User: I want to understand a target surface made mostly of strands and loops. It has an exposed pair of tryptophans, some arginines and a glycine-containing loop, and a short helical stretch beside it carries two neighbouring phenylalanines. A 94-residue helical minibinder covers it. The target is an NfeD family protein from Cyanobacteriota, possibly one domain of it.
Target sequence: MSQFFDGMATVSKTIRPPFAGRVHFRGTWWNAVCQSSTTLNPGDLVRVVDREGITLIVELVSRISTIESPETIVHLESDEVRES
Starting binder: SEEAERDARDERQLLVIENILISITIKLEILAQEKDKEKRRELFENIKDGKEGLQRRLKRIYKRILKKHPSKFKDRVGRLLNKVRDLMKYLENQ

Predicted structure:
Amino acid sequence: MSQFFDGMATVSKTIRPPFAGRVHFRGTWWNAVCQSSTTLNPGDLVRVVDREGITLIVELVSRISTIESPETIVHLESDEVRES
Amino acid sequence: SEEAERDARDERQLLVIENILISITIKLEILAQEKDKEKRRELFENIKDGKEGLQRRLKRIYKRILKKHPSKFKDRVGRLLNKVRDLMKYLENQ
């Protein structure tokens, strides 16, 4: 029902199914699991597809090249989030 | 003008902070609904003082608003900050 959970997240701690990792989603971090057998690595783009309590259920959208990601547009929110 | 550009940047920064506080509010409201008291307490302690460090993050946000935008504490960002702090206090006392 809530549109809040309809969106993309970035993996911040490896998700090694069936074990949880972490994602950055809408400005804060959430524990996350993936129901497929695919290991998800920091920097990977995922889609939130469901939720159980405060754990997000995610699926891989794309793997992010590590070389080019740091050149993204820097906003104050990005700097603030990284510091947390 | 330079002043107008700075004011626009400050407004975008406040919107970012508001969105972060909304996300935190949603997480804490969901956690408050958890019926398993031991699970709820463990999750809350990890959020408060663990890797997320929510208590430190809220203090940093508060200081930033106080220093740069003190009049904005009467606005939405201030109400959101108060709501998060109230939820944190509620969860602490459970």
How does the starting binder sit on that surface?

Reply: Mostly through its first two helices. On helix 1, binder I26 and I30 meet target F5, and I30 also reaches target R51, G53 and I54. Binder I20 rests on target G27, while binder K27 lies along target W30 and I54 and hydrogen-bonds to the backbone of target W29. On helix 2, binder R57 hydrogen-bonds to target T28 and to the backbone of target G27. All of this, structures and outcomes alike, is computed by a structural model and plausible, but not confirmed by any measurement.

User: Start with K27→I/E52→D. What happens when binder K27 becomes isoleucine and E52, on helix 2, becomes aspartate?

Reply: Computed binding goes down sharply, so the starting binder remains the best design so far. I27 still touches target W30 and I54 but no longer hydrogen-bonds to the backbone of target W29. D52 loses the marginal contact E52 had with target R22, T28 and W29. The binder also shifts, and S23 leaves target F4. A likely factor is that isoleucine has no polar group to replace lysine's hydrogen bond, though the two replacements are not separated.

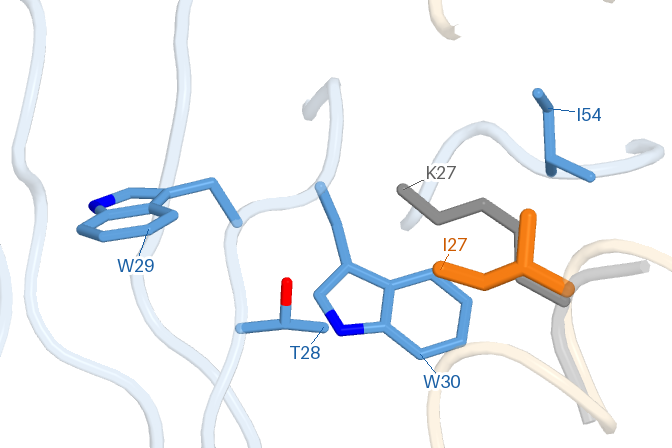
Binder K27→I beside target T28, W29, W30 and I54, with the old side chain in gray, the new one in orange and the target in blue. In every panel, a dashed line is a polar contact in that particular model; a bond that most other predictions lack is treated as absent in the text.

User: Now I17→Y/L31→V, both on helix 1. Does either residue matter?

Reply: This mutant is strongly disfavored by the calculation, and neither replacement is kept. I17 has no lasting contact with the target beforehand, and L31 only grazes target I54. The model cannot place the mutant reliably, so its new contacts can't be read. The contacts don't explain the size of the drop.

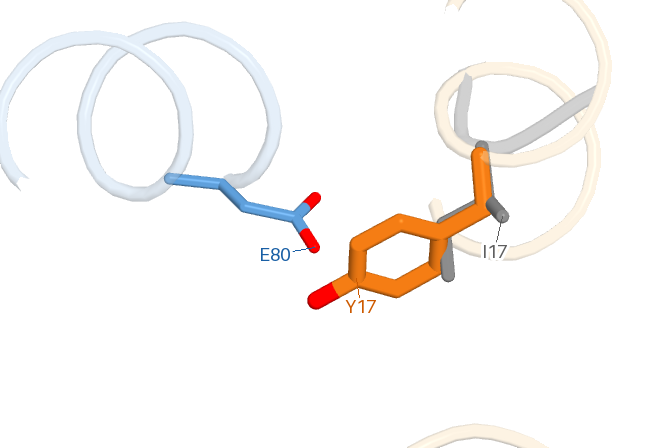
Binder I17→Y laid onto the earlier design's pose, with target E80.

User: What about S23→A/I30→L, a small trim and a change of branching on helix 1?

Reply: It is expected to be a weaker binder, by a plain margin, so the starting binder stays in place. A23 still touches target F4 and R26 but gives up the hydrogen bond S23 made to the backbone of target R26. L30 keeps target F5 and R51 while losing G53 and I54. New contacts appear elsewhere, including binder L31 on target I54, without making up the difference. Leucine's different shape may suit the G53–I54 loop less well, but this pair alone can't show which replacement costs more.

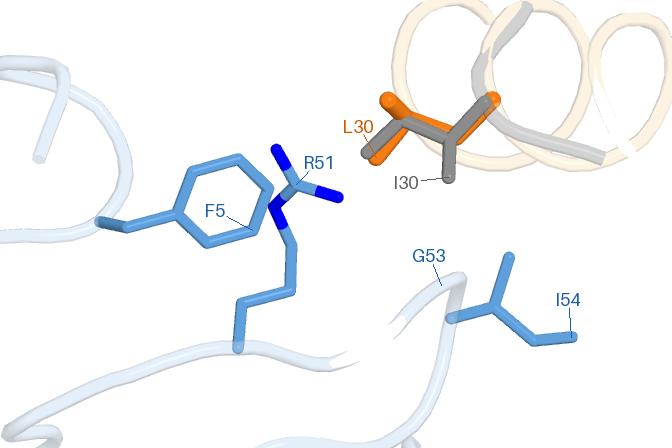
Binder I30→L facing target F5, R51, G53 and I54.

User: And I30→L again, this time with Q55→W on helix 2?

Reply: Predicted affinity decreases by a large amount, and the best design so far is unchanged. L30 again holds target F5 and R51 and again loses G53 and I54. Neither Q55 nor W55 has a lasting contact with the target, yet the binder settles in a different pose. The repeated loss at position 30 fits the idea that isoleucine's shape matters there, although W55 could be contributing to the altered pose.

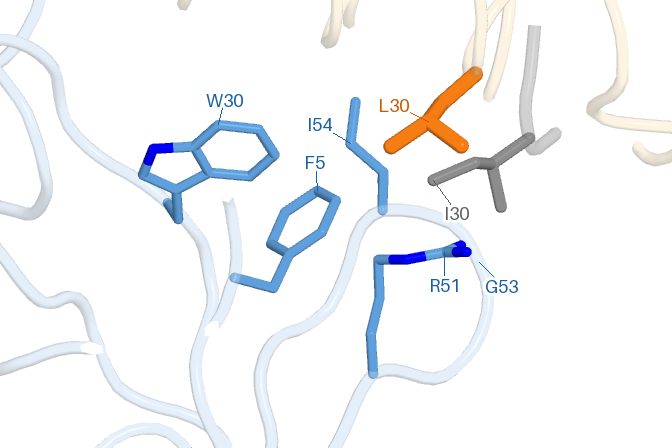
Binder I30→L with target F5, W30, R51, G53 and I54.

User: Next, two helix 2 positions: E52→W/R57→H. What does the calculation say?

Reply: It is predicted to destabilize the complex, plainly rather than drastically, and is set aside. W52 gains a contact with target W29. H57, however, only brushes target G27 and W29, where R57 had hydrogen bonds to target T28 and to the backbone of G27. The pose changes too. Histidine is shorter than arginine, which may be why those bonds disappear, and the added tryptophan contact doesn't compensate.

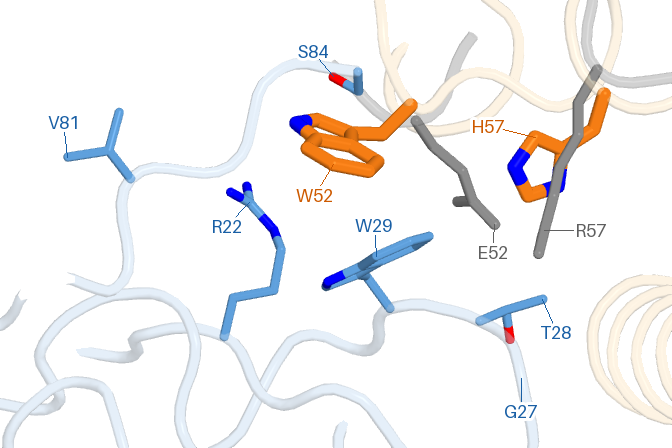
Binder R57→H and E52→W near target R22, G27, T28, W29, V81 and S84.

User: Try K27→D/K51→M. One reverses a charge on helix 1, and the other removes a charge on helix 2.

Reply: Computed binding drops a long way, and neither replacement is carried forward. K27 had its hydrogen bond to the backbone of target W29 and its contacts with W30 and I54. K51 sat near target K13, a pairing of like charges that methionine would relieve. No trustworthy placement emerges for the mutant, so its contacts are unknown. Aspartate is much shorter than lysine and probably can't cover the same ground.

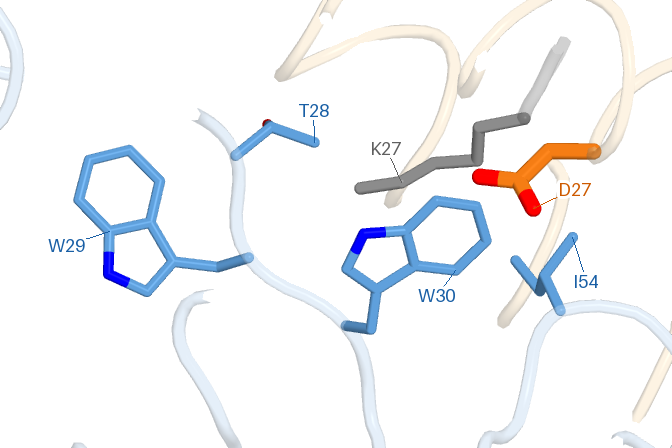
Binder K27→D laid onto the earlier design's pose, with target T28, W29, W30 and I54.

User: How does I30→H/K51→Y do?

Reply: It is expected to be a much weaker binder, so the starting binder is still the best design so far. I30 touches target F5, R51, G53 and I54, while K51 has only the nearby like charge of target K13. The mutant's pose is too uncertain to show what H30 or Y51 does. A polar ring is a doubtful substitute for isoleucine beside F5 and I54, but the pair leaves the blame shared.

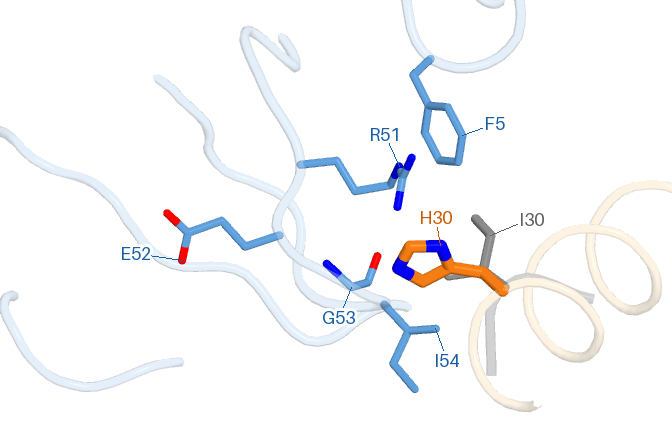
Binder I30→H laid onto the earlier design's pose, with target F5, R51, E52, G53 and I54.

User: Then K27→Q/K74→A. The second of these is on helix 3.

Reply: This mutant is favored by the calculation, and both replacements are carried forward in a new best design so far. Q27 keeps all of K27's contacts: the hydrogen bond to the backbone of target W29 and the contacts with W30 and I54. Position 74 has no lasting target contact before or after. As the binder shifts, S23 touches target R26, I24 reaches T28 and L31 reaches I54, while R57 loses its hydrogen bonds to T28 and the G27 backbone. Glutamine may suit the site because it stays polar without carrying a charge, but K74→A isn't tested separately.

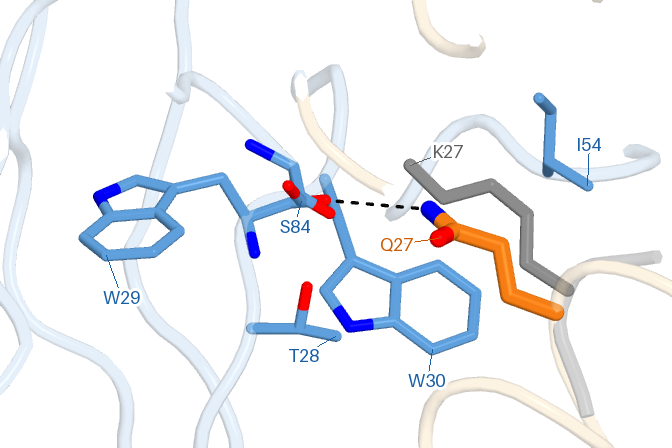
Binder K27→Q with target T28, W29, W30, I54 and S84.

User: From there, I26→T/L43→E puts more polar side chains on helices 1 and 2. What follows?

Reply: Predicted affinity decreases plainly, and the Q27/A74 design is retained. T26 still contacts target F4 and F5, and E43 still touches target I54. Elsewhere, binder I20 leaves target G27, I24 leaves T28 and Q27 leaves I54, although R57 regains its hydrogen bonds to T28 and the G27 backbone. A charged glutamate against the greasy side chain of I54 is a plausible weak point, but this mutant doesn't isolate it.

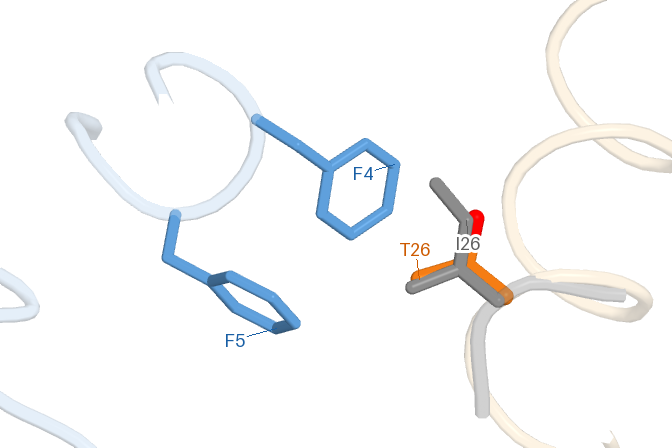
Binder I26→T against target F4 and F5.

User: What if helix 1 gets larger side chains, with I20→W/Q27→R?

Reply: The mutant is predicted to destabilize the complex badly, so neither replacement is adopted. Before the change, I20 rests on target G27, and Q27 holds the W29 backbone along with W30 and I54. Afterwards the model offers no dependable pose to compare. Tryptophan may simply be too bulky for the place I20 occupies, but R27 changes at the same time.

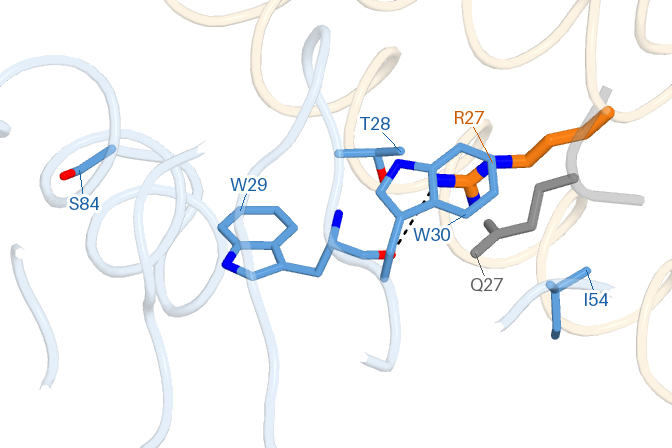
Binder Q27→R near target T28, W29, W30, I54 and S84.

User: Consider S23→V/R57→E. What do those two residues do in the current design?

Reply: Computed binding falls heavily with this mutant, and the best design so far stands. S23 touches target F4 and R26 and hydrogen-bonds to the backbone of R26. R57 now forms a salt bridge with target D79. The mutant's own contacts can't be read with confidence. Glutamate would set a negative charge near the negative D79, a likely source of repulsion, though V23 may also play a part.

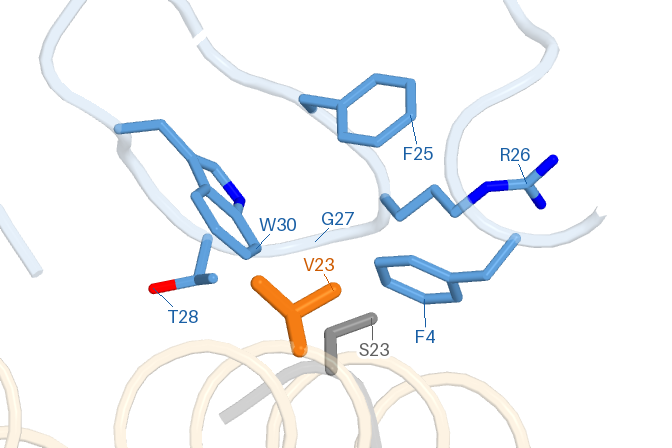
Binder S23→V laid onto the earlier design's pose, with target F4, F25, R26, G27, T28 and W30.

User: And I30→L/G50→E, which pairs a familiar replacement with a new one on helix 2?

Reply: It is strongly disfavored by the calculation and is dropped. I30 still has its full set of neighbours, target F5, R51, G53 and I54, whereas G50 only skims target R82 and E83. The mutant has no reliable pose, so E50's effect stays hidden. Leucine's shape is again a reasonable suspect, given what L30 lost in the earlier mutants.

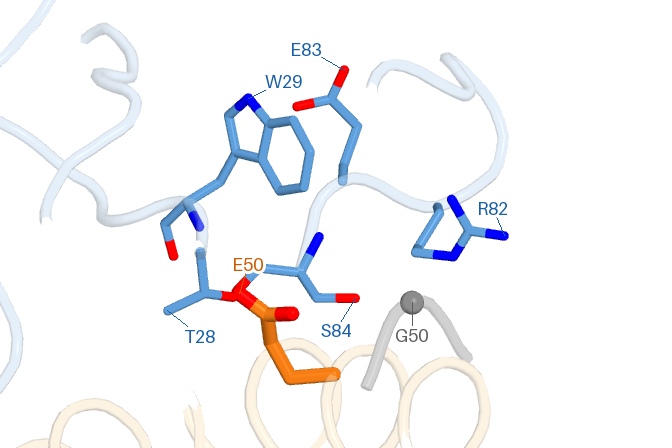
Binder G50→E laid onto the earlier design's pose, with target T28, W29, R82, E83 and S84.

User: Next is K51→Y/R57→I, which removes two positive charges from helix 2.

Reply: Predicted affinity decreases greatly, and both lysine and arginine stay. In the best design so far, K51 hydrogen-bonds to target T28 and to the backbone of target W29, and R57 has its salt bridge with D79. The replacement contacts are unresolved. Isoleucine carries no charge, so it can't keep that salt bridge, but the share of each replacement is unknown.

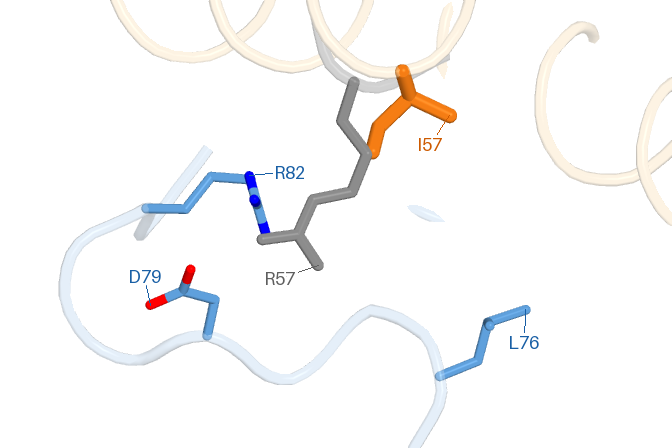
Binder R57→I laid onto the earlier design's pose, with target L76, D79 and R82.

User: How about I20→L/L54→H?

Reply: It is expected to be a far weaker binder, so the best design so far doesn't change. L20 still rests on target G27. L54 had only slight contact with target G27 and T28, whereas H54 hydrogen-bonds to T28 and the G27 backbone and also touches W29. Even so, the binder shifts, S23 loses its contacts with the side chains of F4 and R26, and I24 loses T28. The new polar contacts apparently don't pay for those losses.

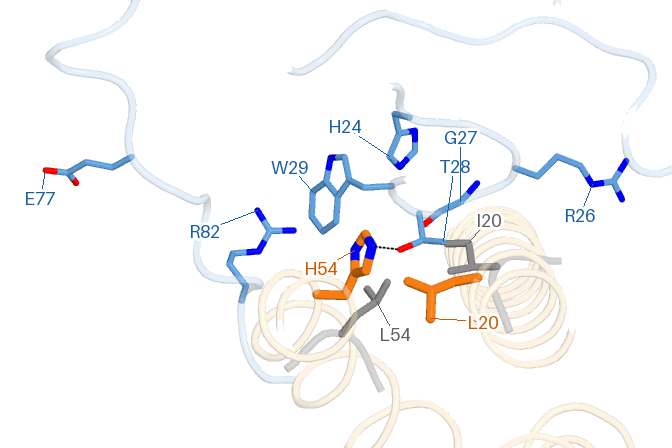
Binder L54→H and I20→L near target H24, R26, G27, T28, W29, E77 and R82.

User: Now I20→N/K51→A. What would those two shorter or more polar side chains do?

Reply: Computed binding goes down by a wide margin, and I20 and K51 are both retained. I20 covers target G27, and K51 hydrogen-bonds to target T28 and the W29 backbone. The model gives no firm placement for the mutant. Alanine's side chain can't form hydrogen bonds, so K51's would be lost, while the separate cost of N20 can't be told.

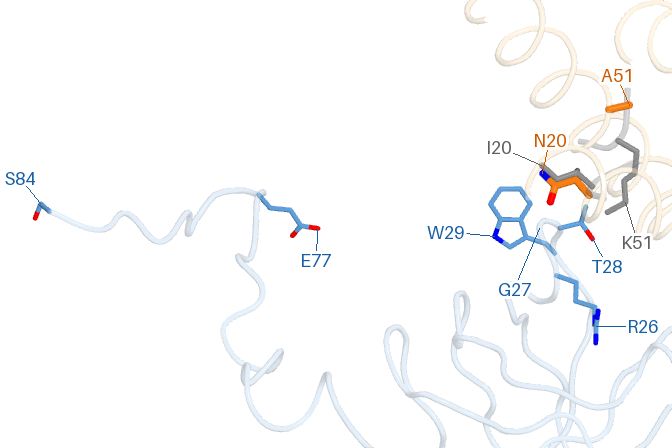
Binder I20→N and K51→A with target R26, G27, T28, W29, E77 and S84.

User: What about G50→E/L54→Q, both on helix 2?

Reply: It is predicted to stabilize the complex, by a plain margin, and both replacements join Q27 and A74 in the new best design so far. E50 forms a salt bridge with target R22 and touches W29, where G50 had only slight contact with R82 and E83. Q54 hydrogen-bonds to target T28 and the G27 backbone and also meets W29. R57 gives up its salt bridge with D79 as the pose shifts. Opposite charges at E50 and R22 offer a sensible partial explanation, but the two replacements arrive together.

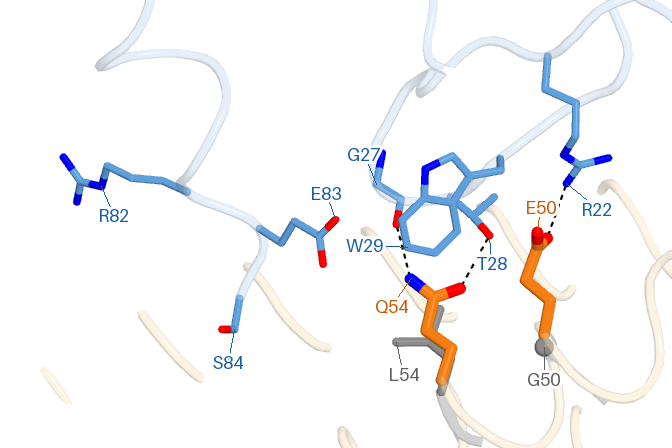
Binder L54→Q and G50→E with target R22, G27, T28, W29, R82, E83 and S84.

User: And S23→A/I26→T on that design?

Reply: Computed binding is essentially unchanged, so neither replacement is carried forward. A23 loses the hydrogen bond to the backbone of target R26 but still touches F4 and R26. T26 keeps its contacts with F4 and F5, and the pose moves somewhat. The preserved contacts may be why the pair is tolerated.

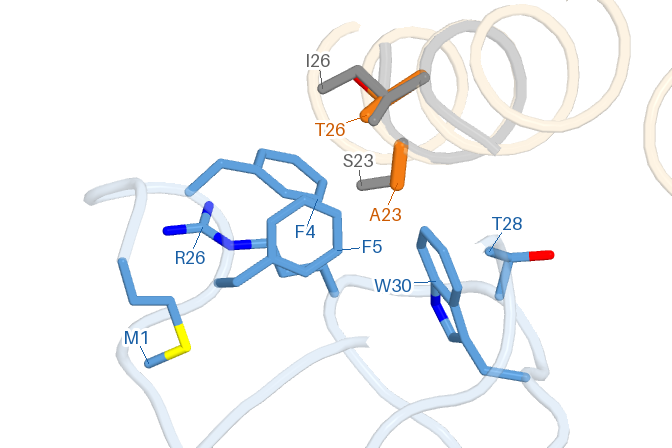
Binder S23→A and I26→T with target M1, F4, F5, R26, T28 and W30.

User: Which design comes out on top overall?

Reply: The one carrying K27→Q, K74→A, G50→E and L54→Q, which is predicted to bind far better than the starting binder.
Final binder: SEEAERDARDERQLLVIENILISITIQLEILAQEKDKEKRRELFENIKDEKEGQQRRLKRIYKRILKKHPSKFADRVGRLLNKVRDLMKYLENQ

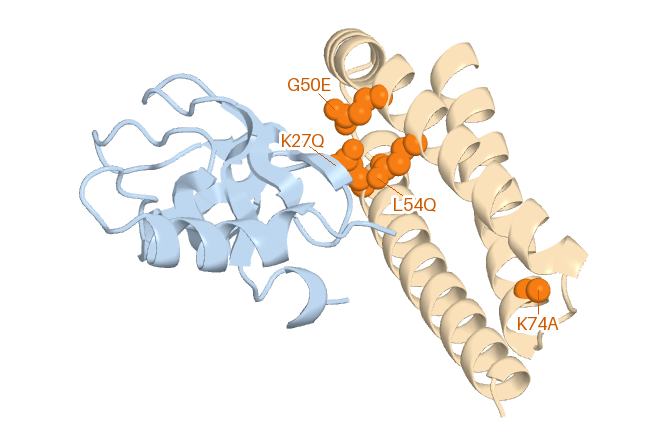
The whole final complex, with the target in pale blue, the binder in pale orange and the side chains that differ from the start as orange spheres.

User: So what does this target want from a binder?

Reply: The predictions favor a greasy helix 1 with a few well-placed polar groups. At position 30, keep isoleucine against target F5, R51, G53 and I54: leucine comes out worse with three different partners, and histidine fares badly too. Isoleucine is also the safe choice at position 20, over target G27, since leucine, tryptophan and asparagine all appear in strongly disfavored pairs. Position 27 seems to want a long, uncharged polar side chain that reaches the backbone of target W29 while lying along W30 and I54. Glutamine does this, while isoleucine, aspartate and arginine appear only in losing pairs.

Near target F4 and F5, there is more freedom. Serine or alanine at position 23, and isoleucine or threonine at 26, look interchangeable in the final design. That makes L43→E the likelier problem in its earlier pair with I26→T, so a greasy residue facing target I54 is the cautious choice at position 43.

On helix 2, the predictions favor glutamate at 50 for target R22 and glutamine at 54 for T28 and the G27 backbone, though their gain is seen only together. Keep lysine at 51, where it bonds to T28 and the W29 backbone; methionine, tyrosine and alanine all sit in poor pairs. Arginine at 57 is worth keeping, but with less certainty: its replacements do worse, yet the final design no longer relies on its contacts. Above all, avoid trading the isoleucines at 20 and 30 for other side chains, or giving up the polar reach to W29, in exchange for new contacts elsewhere.